User: A glutamate on a strand of the crossover junction endodeoxyribonuclease RusA meets all three CDR loops of this nanobody. How does the interface form around it?

Target: MSDYLEIALPYPPSVNHYWRHTKAGTHYISREGKAFRAKVLNICKQFDPFNGAVKIQIYVYYPDNRSRDPDNLQKALFDALTASGLIKDDNNKIIKDYRVVGMDEIRKGGMVVIKIKGLDDA

Starting nanobody: QVQLVESGGGLVQAGGSLRLSCAASGRTESLIIMGWFRQAPGKEREFVAAIKLLEPGTYYADSVKGRFTISRDNAKNTVYLQMNSLKPEDTAVYYCAASDYYRSGDFAPGRYLYWGQGTQVTVSS

Computed backbone of the complex, before any changes:
């Protein structure tokens, strides 16, 4: 049986709005980042975690038609998925394969749909 | 915060056809799957058909394959179930269901977050 989980999630904040930097050079999560993490946790806490490596497909429904840097989304998204406990970590040993697909359809406020599959099948 | 309203049920003779509709309203933008379940008296609610809303994909219980067709109209936030070649064993209350998540191969009723009130389909012999 395939164990492919598909979830609609809120649109992630940009990396510039997810992290803040102290004058001492450390990072902390912004207010927007904390809010995004909380929304992802609330949705994902109902699912059994993936205990090993995963493949992730990310379908992005942009909030408007402005040009955007496509790699800003996955950093916040992967951090929030890890914080929710759905995946163990967001490093290359856990997220083995990922794909980001920009959708033509615009959605007010934006949205992402993710598909996650465990990679323990040979 | 999603409301589902079924319509189109009724009484029909065996071999006949009916078309069920399910209109979704409220916060529907995150819905990724909708489908139909049915429940006959004294039986558990069983899967009938489902359709993916944001990409192609339709699924059917073996008992209805070839006779029932699920379709959607995204502009109206509505799904349809065309039921042809109806049999007395198709008699049940038909429920519309929807969710903002989907686990492949899993059509258990507990996987659906939102439910309609049901519409009766009665197939006379």
């Amino acid at each position: 049986m395939s164990d492919y989980l598909e979830i609609a999630l809120p649109y992630p904040p940009s990396v510039n709005h997810y992290w803040r930097h102290t004058k001492a050079g450390t990072h902390y999560i912004s207010r927007e980042g904390k809010a995004f993490r909380a929304k992802v946790l609330n949705i994902c806490k109902q699912f059994d975690p993936f205990n090993g490596a995963v493949k992730i497909q990310i379908y992005v429904y942009y909030p408007d038609n402005r040009s955007r840097d496509p790699d800003n989304l996955q950093k916040a998204l992967f951090d929030a998925l890890t914080a929710s406990g759905l995946i163990k970590d967001d490093n290359n040993k856990i997220i083995k394969d990922y794909r980001v697909v920009g959708m033509d359809e615009i959605r007010k406020g934006g949205m992402v749909v993710i598909k996650i599959k465990g990679l323990d099948d040979a | 915060q999603v409301q589902l309203v079924e319509s189109g049920g009724g009484l029909v003779q065996a071999g006949g056809s009916l078309r069920l509709s399910c209109a979704a309203s409220g916060r529907t933008e995150s819905l990724i799957i909708m489908g139909w379940f049915r429940q006959a008296p004294g039986k558990e609610r069983e899967f009938v058909a489902a359709i993916k809303l944001l990409e192609p994909g339709t699924y059917y219980a073996d008992s209805v394959k070839g006779r029932f067709t699920i379709s959607r109209d995204n502009a109206k936030n509505t799904v349809y179930l065309q039921m042809n070649s109806l049999k007395p064993e198709d008699t049940a209350v038909y429920y519309c269901a929807a969710s903002d998540y989907y686990r492949s191969g899993d059509f258990a009723p507990g996987r659906y977050l939102y439910w309609g009130q049901g519409t009766q389909v009665t197939v006379s012999s």

Expert: That is target E6, with both chains numbered sequentially rather than by an antibody scheme. Binder I32 rests against it and binder K52 forms a salt bridge with it. In CDR3, D100, Y102 and S104 pair backbone to backbone with target A8, E6 and Y4. All structures here, and all verdicts on whether an edit helps, hurts or changes nothing, are computed rather than measured.

User: What does D100→T do to the binder?

Expert: It is predicted to be advantageous, and this candidate becomes the working design. Both residues make the same backbone hydrogen bond with target A8, so the contacts do not explain the gain. Shedding a charge beside a nonpolar residue may help.

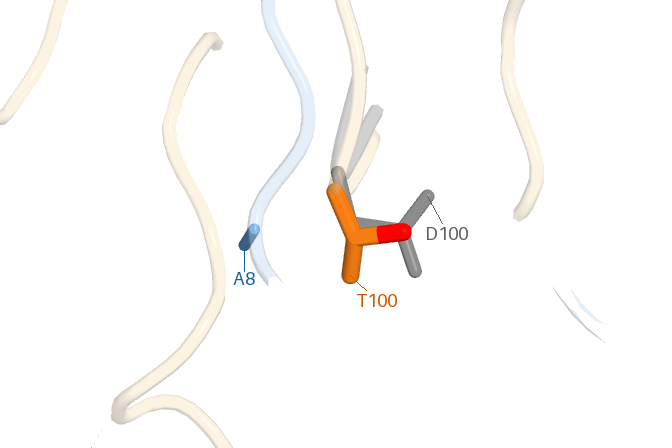
D100→T beside target A8, with the old side chain gray, the new one orange and target residues blue. The close-ups each come from a single predicted structure, whose polar contacts are dashed; some don't hold up in repeat predictions, and the text doesn't count them.

User: And Y102→R?

Expert: It is predicted to be tolerated, without benefit, so Y102 stays. Arginine keeps the backbone bond to target E6, adds packing and a salt bridge there, and hydrogen bonds to target Y4. The cost of immobilizing and desolvating it may offset those additions.

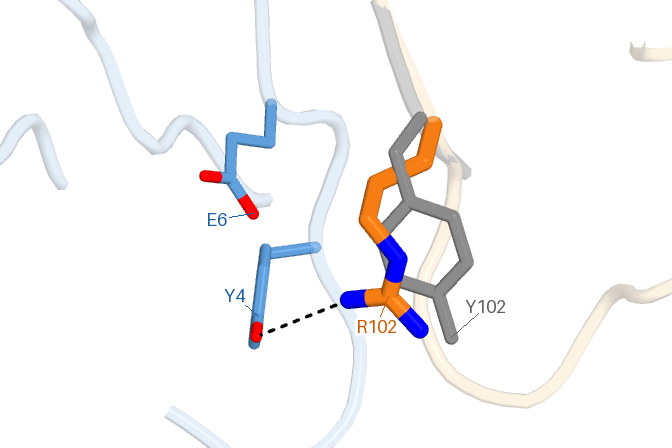
Y102→R with target Y4 and E6.

User: What about K52→L + E55→Q + T100→P + Y102→F?

Expert: This candidate underperforms in silico and is dropped. CDR2 loses its salt bridges to target E6 and K115 and its contact with target Y61, though Q55 hydrogen bonds to E6. In CDR3 the backbone bonds survive and F102 meets target Y4. The CDR2 losses are a plausible cause, but no edit is isolated.

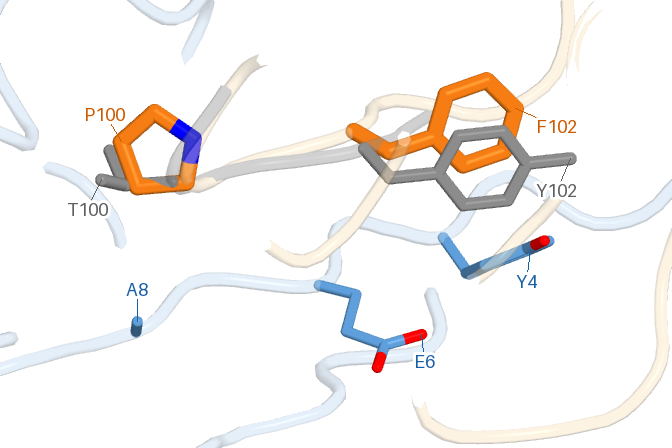
Y102→F and T100→P with target Y4, E6 and A8.

User: How does E29→V + L54→Y + Y101→I + S104→F fare?

Expert: It is far less likely to bind, by the model. In the working design, these positions engage target R107, Y61, the I7/Q46/F47 patch and the Y4 backbone, respectively. The candidate cannot be placed reliably, so its contacts cannot show which edit is responsible.

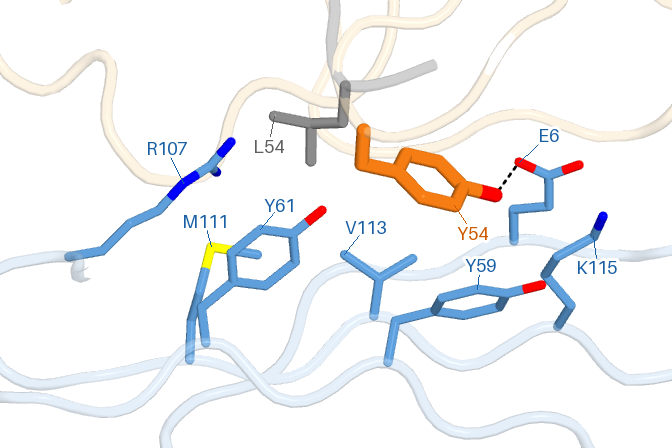
L54→Y amid target residues including Y61, M111 and V113.

User: What happens with R103→G?

Expert: The edit is predicted to be damaging. Arginine in CDR3 lies against target L5, whereas glycine only grazes target Y4 and L5. Lost packing and a floppier loop could both contribute.

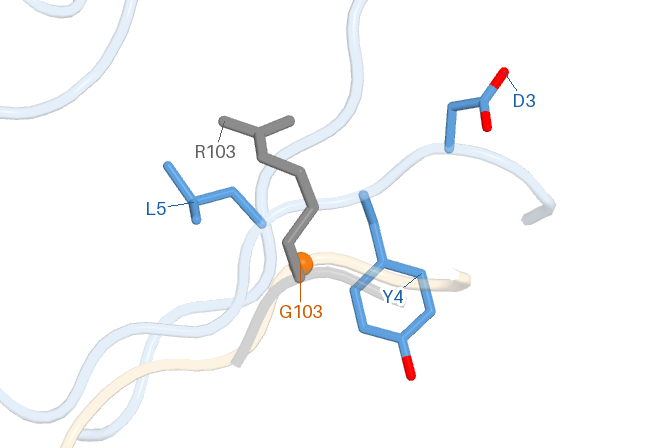
R103→G near target D3, Y4 and L5.

User: And S30→F + I32→H + K52→N + Y102→R?

Expert: It underperforms badly in silico, with no dependable bound arrangement. Binder S30 only brushes target A8 and M111, but the other three positions all engage target E6. Disturbing that cluster may be the problem, although Y102→R alone is tolerated.

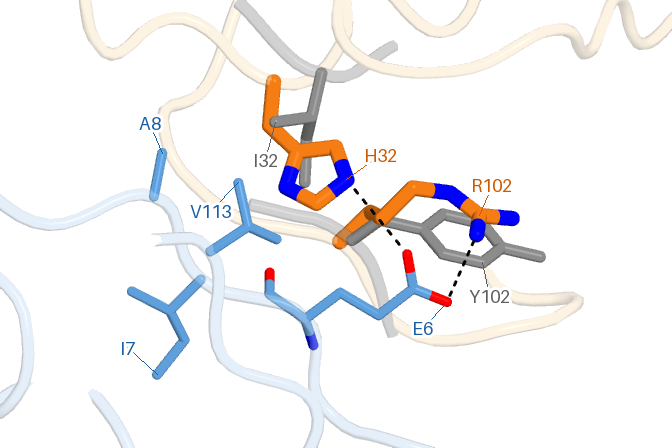
I32→H and Y102→R with target E6, I7, A8 and V113.

User: What about K52→Y alone?

Expert: The prediction is severe damage. The salt bridge to target E6 gives way to a hydrogen bond with target Y4. Although the like-charge pairing with target K115 also disappears, engaging E6 appears to matter more.

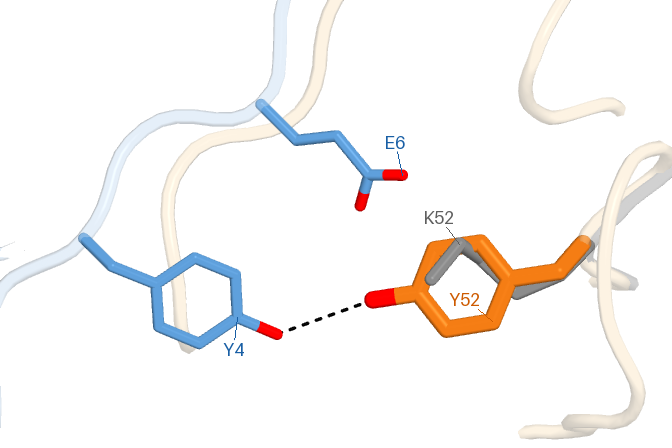
K52→Y with target Y4 and E6.

User: How about R103→E?

Expert: By the model, this candidate is less likely to bind. Glutamate touches target L5 just as arginine does, so packing does not explain the drop. A negative charge may be unwelcome near target D3.

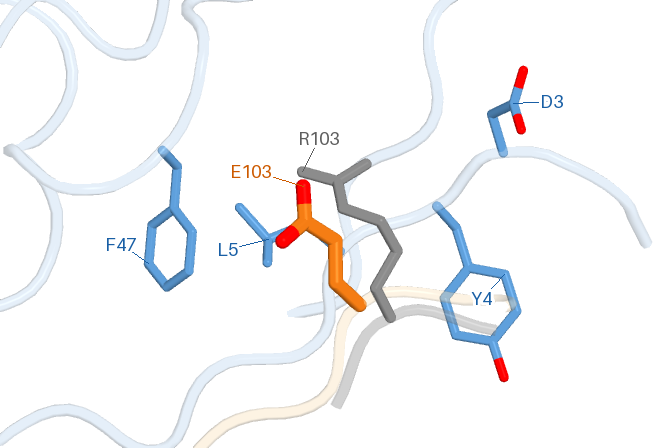
R103→E with target D3, Y4, L5 and F47.

User: What does S30→A + I32→D + K52→R + Y102→H do?

Expert: It is predicted to be very damaging, and no trustworthy complex emerges. Aspartate replaces the hydrophobic side chain resting on target E6 and might repel it, but the accompanying edits could also be responsible.

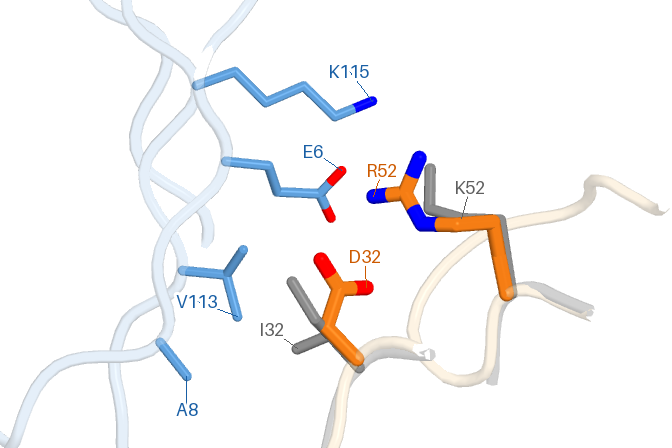
I32→D and K52→R laid onto the working design's pose, with target E6, A8, V113 and K115.

User: And R103→Y?

Expert: This outperforms the working design in silico and is carried forward. Tyrosine retains the contact with target L5 and also reaches target F47. Together with the glycine and glutamate results, that suggests a hydrophobic patch that rewards an uncharged ring.

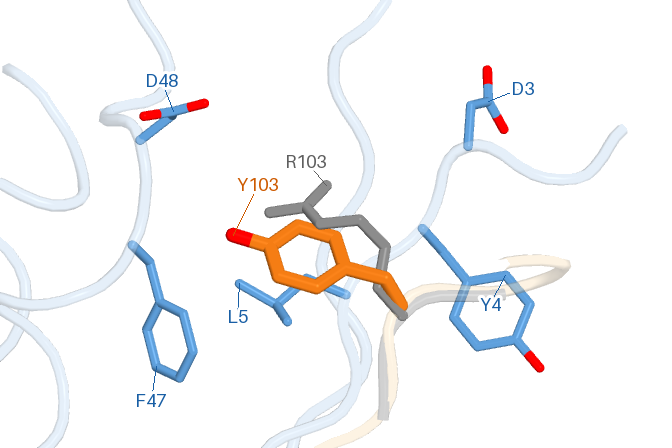
R103→Y among target residues including L5 and F47.

User: What about K52→H?

Expert: It comes out about level in silico, so K52 remains. Histidine replaces the salt bridge with a hydrogen bond and packing against target E6. Unlike tyrosine, it stays with that glutamate, suggesting that a polar contact there can suffice.

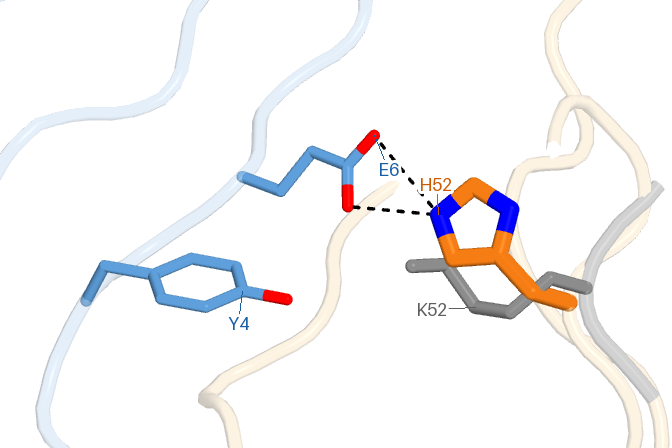
K52→H with target Y4 and E6.

User: How does E29→D + S30→F + E55→D + Y102→R fare?

Expert: The combination is predicted to be advantageous, and all four edits enter the working design. Where serine hardly reaches the target, F30 in CDR1 covers target A8, L9, P10 and M111. Binder D29 keeps the backbone hydrogen bond to target R107, and D55 keeps the salt bridge to target K115. Binder R102 adds a salt bridge to target E6 and hydrogen bonds to target Y4, which tyrosine leans on. Burying the nonpolar patch is an appealing explanation, but F30 is not tested alone.

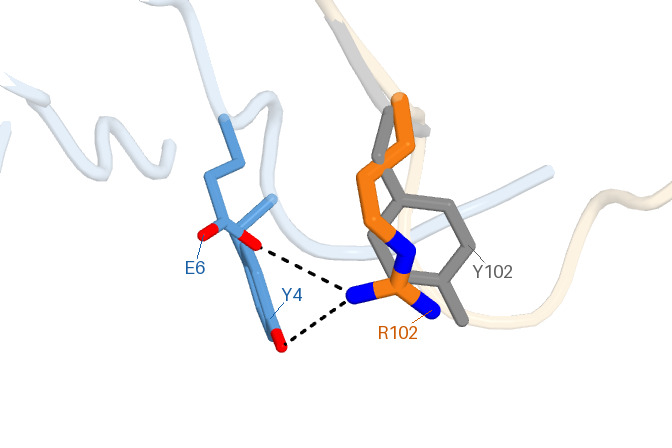
Y102→R, one of the combined edits, with target Y4 and E6.

User: And D55→N?

Expert: That makes binding less likely, by the model, so D55 stays. Asparagine is similar in size but neutral, and it loses the salt bridge to target K115. That attraction seems to outweigh any repulsion from target E6.

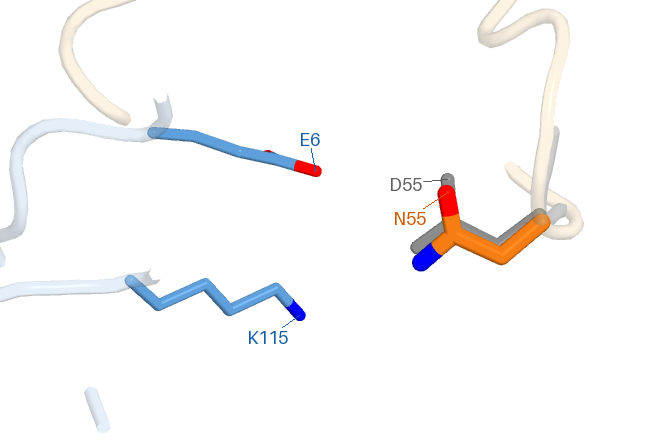
D55→N with target E6 and K115.

User: What happens with L54→V + T100→S + R102→L + Y103→F?

Expert: This candidate underperforms by a wide margin in silico. Binder V54 still meets target Y61, and S100 still pairs with target A8. However, L102 gives up the salt bridge to target E6 and the hydrogen bond to target Y4, while F103 keeps target L5 and F47 but loses S2. Binder S104 also releases the target D3 backbone. These losses may add up, though their shares are unknown.

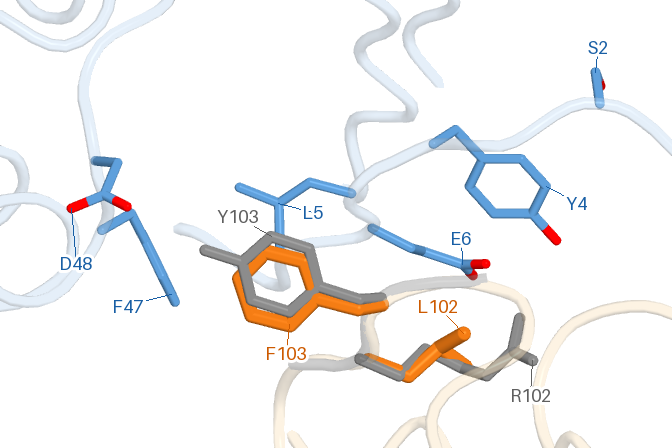
Y103→F and R102→L with target residues including Y4, L5, E6 and F47.

User: How about D29→S + Y101→M + Y103→W + L113→I?

Expert: Together they are predicted to be highly damaging. Binder S29 and M101 preserve their predecessors' contacts, and I113 loses only a glancing touch on target Q46. Binder W103 keeps target L5 but trades S2 and F47 for D3, Y4 and F50. The larger ring may fit poorly, but it cannot be singled out.

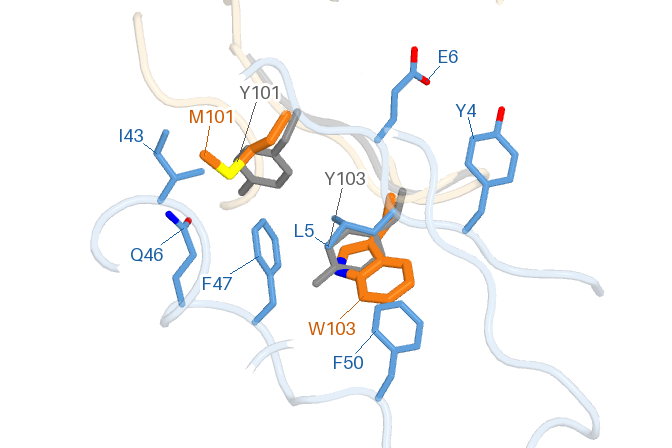
Y103→W and Y101→M with target residues including L5, Q46, F47 and F50.

User: And I32→W?

Expert: Binding becomes much less likely, by the model, which finds no convincing placement. Isoleucine sits against target E6, probably in a space too tight for tryptophan.

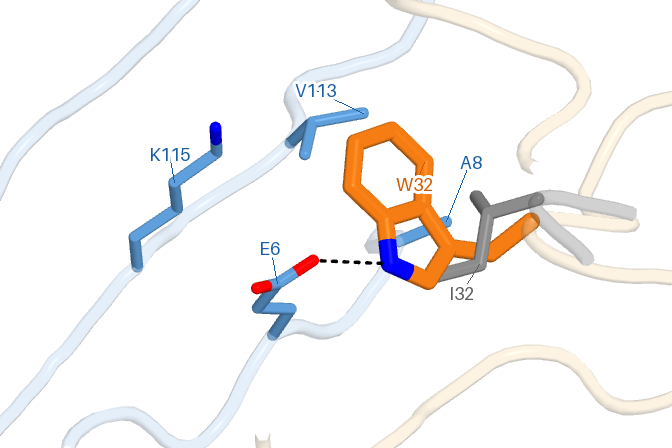
I32→W with target E6, A8, V113 and K115.

User: What does D29→R + F30→M + R102→K + Y103→S do?

Expert: It falls far short in silico, and the binder shifts. M30 still covers phenylalanine's patch, but R29 loses the bond to target R107, K102 retains only its backbone bond to target E6, and S103 merely skims target Y4 and L5. Binder S104 also loses hydrogen bonds to the target D3 and Y4 backbone. The harm may be spread across both loops.

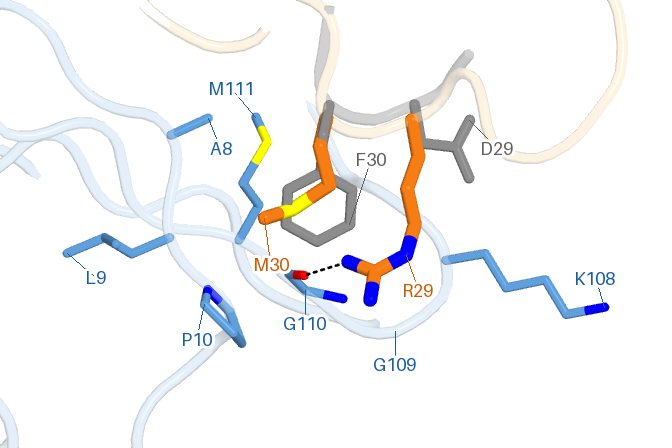
F30→M and D29→R with target residues including A8, P10, K108 and M111.

User: Which design comes out best, and what does this target want?

Expert: The best carries E29→D + S30→F + E55→D + D100→T + Y102→R + R103→Y. It far outperforms the start in silico, with a confidently predicted interface.

Final nanobody: QVQLVESGGGLVQAGGSLRLSCAASGRTDFLIIMGWFRQAPGKEREFVAAIKLLDPGTYYADSVKGRFTISRDNAKNTVYLQMNSLKPEDTAVYYCAASTYRYSGDFAPGRYLYWGQGTQVTVSS

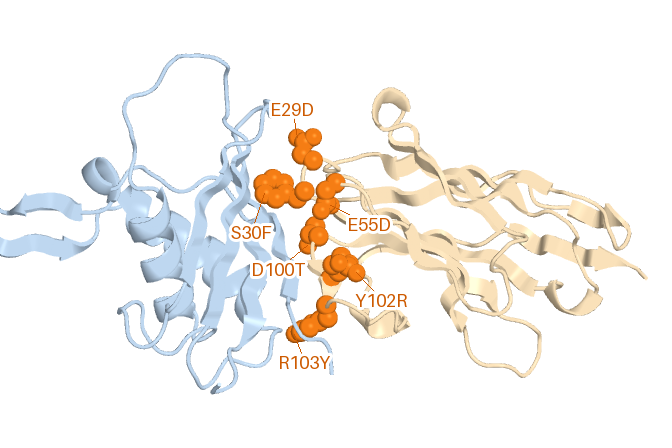
The whole final complex, with the target pale blue, the binder pale orange and side chains that differ from the start as orange spheres.

The predictions favor a CDR3 whose backbone pairs with target A8, E6 and Y4 through positions 100, 102 and 104, with threonine preferred to aspartate at 100. Tyrosines at binder 101 and 103 cover the hydrophobic surface of target L5, I7 and F47. Around target E6, they favor isoleucine at 32, a polar partner such as lysine or histidine at 52, and an acid at 55 for neighboring target K115. Binder F30 on the nonpolar patch and R102 beside E6 belong to a favored combination, without individual credit, while binder 29 and 54 maintain contact with target R107 and Y61.

The predictions argue against tryptophan at binder 32, tyrosine at 52, neutralizing 55, and glycine or glutamate at 103.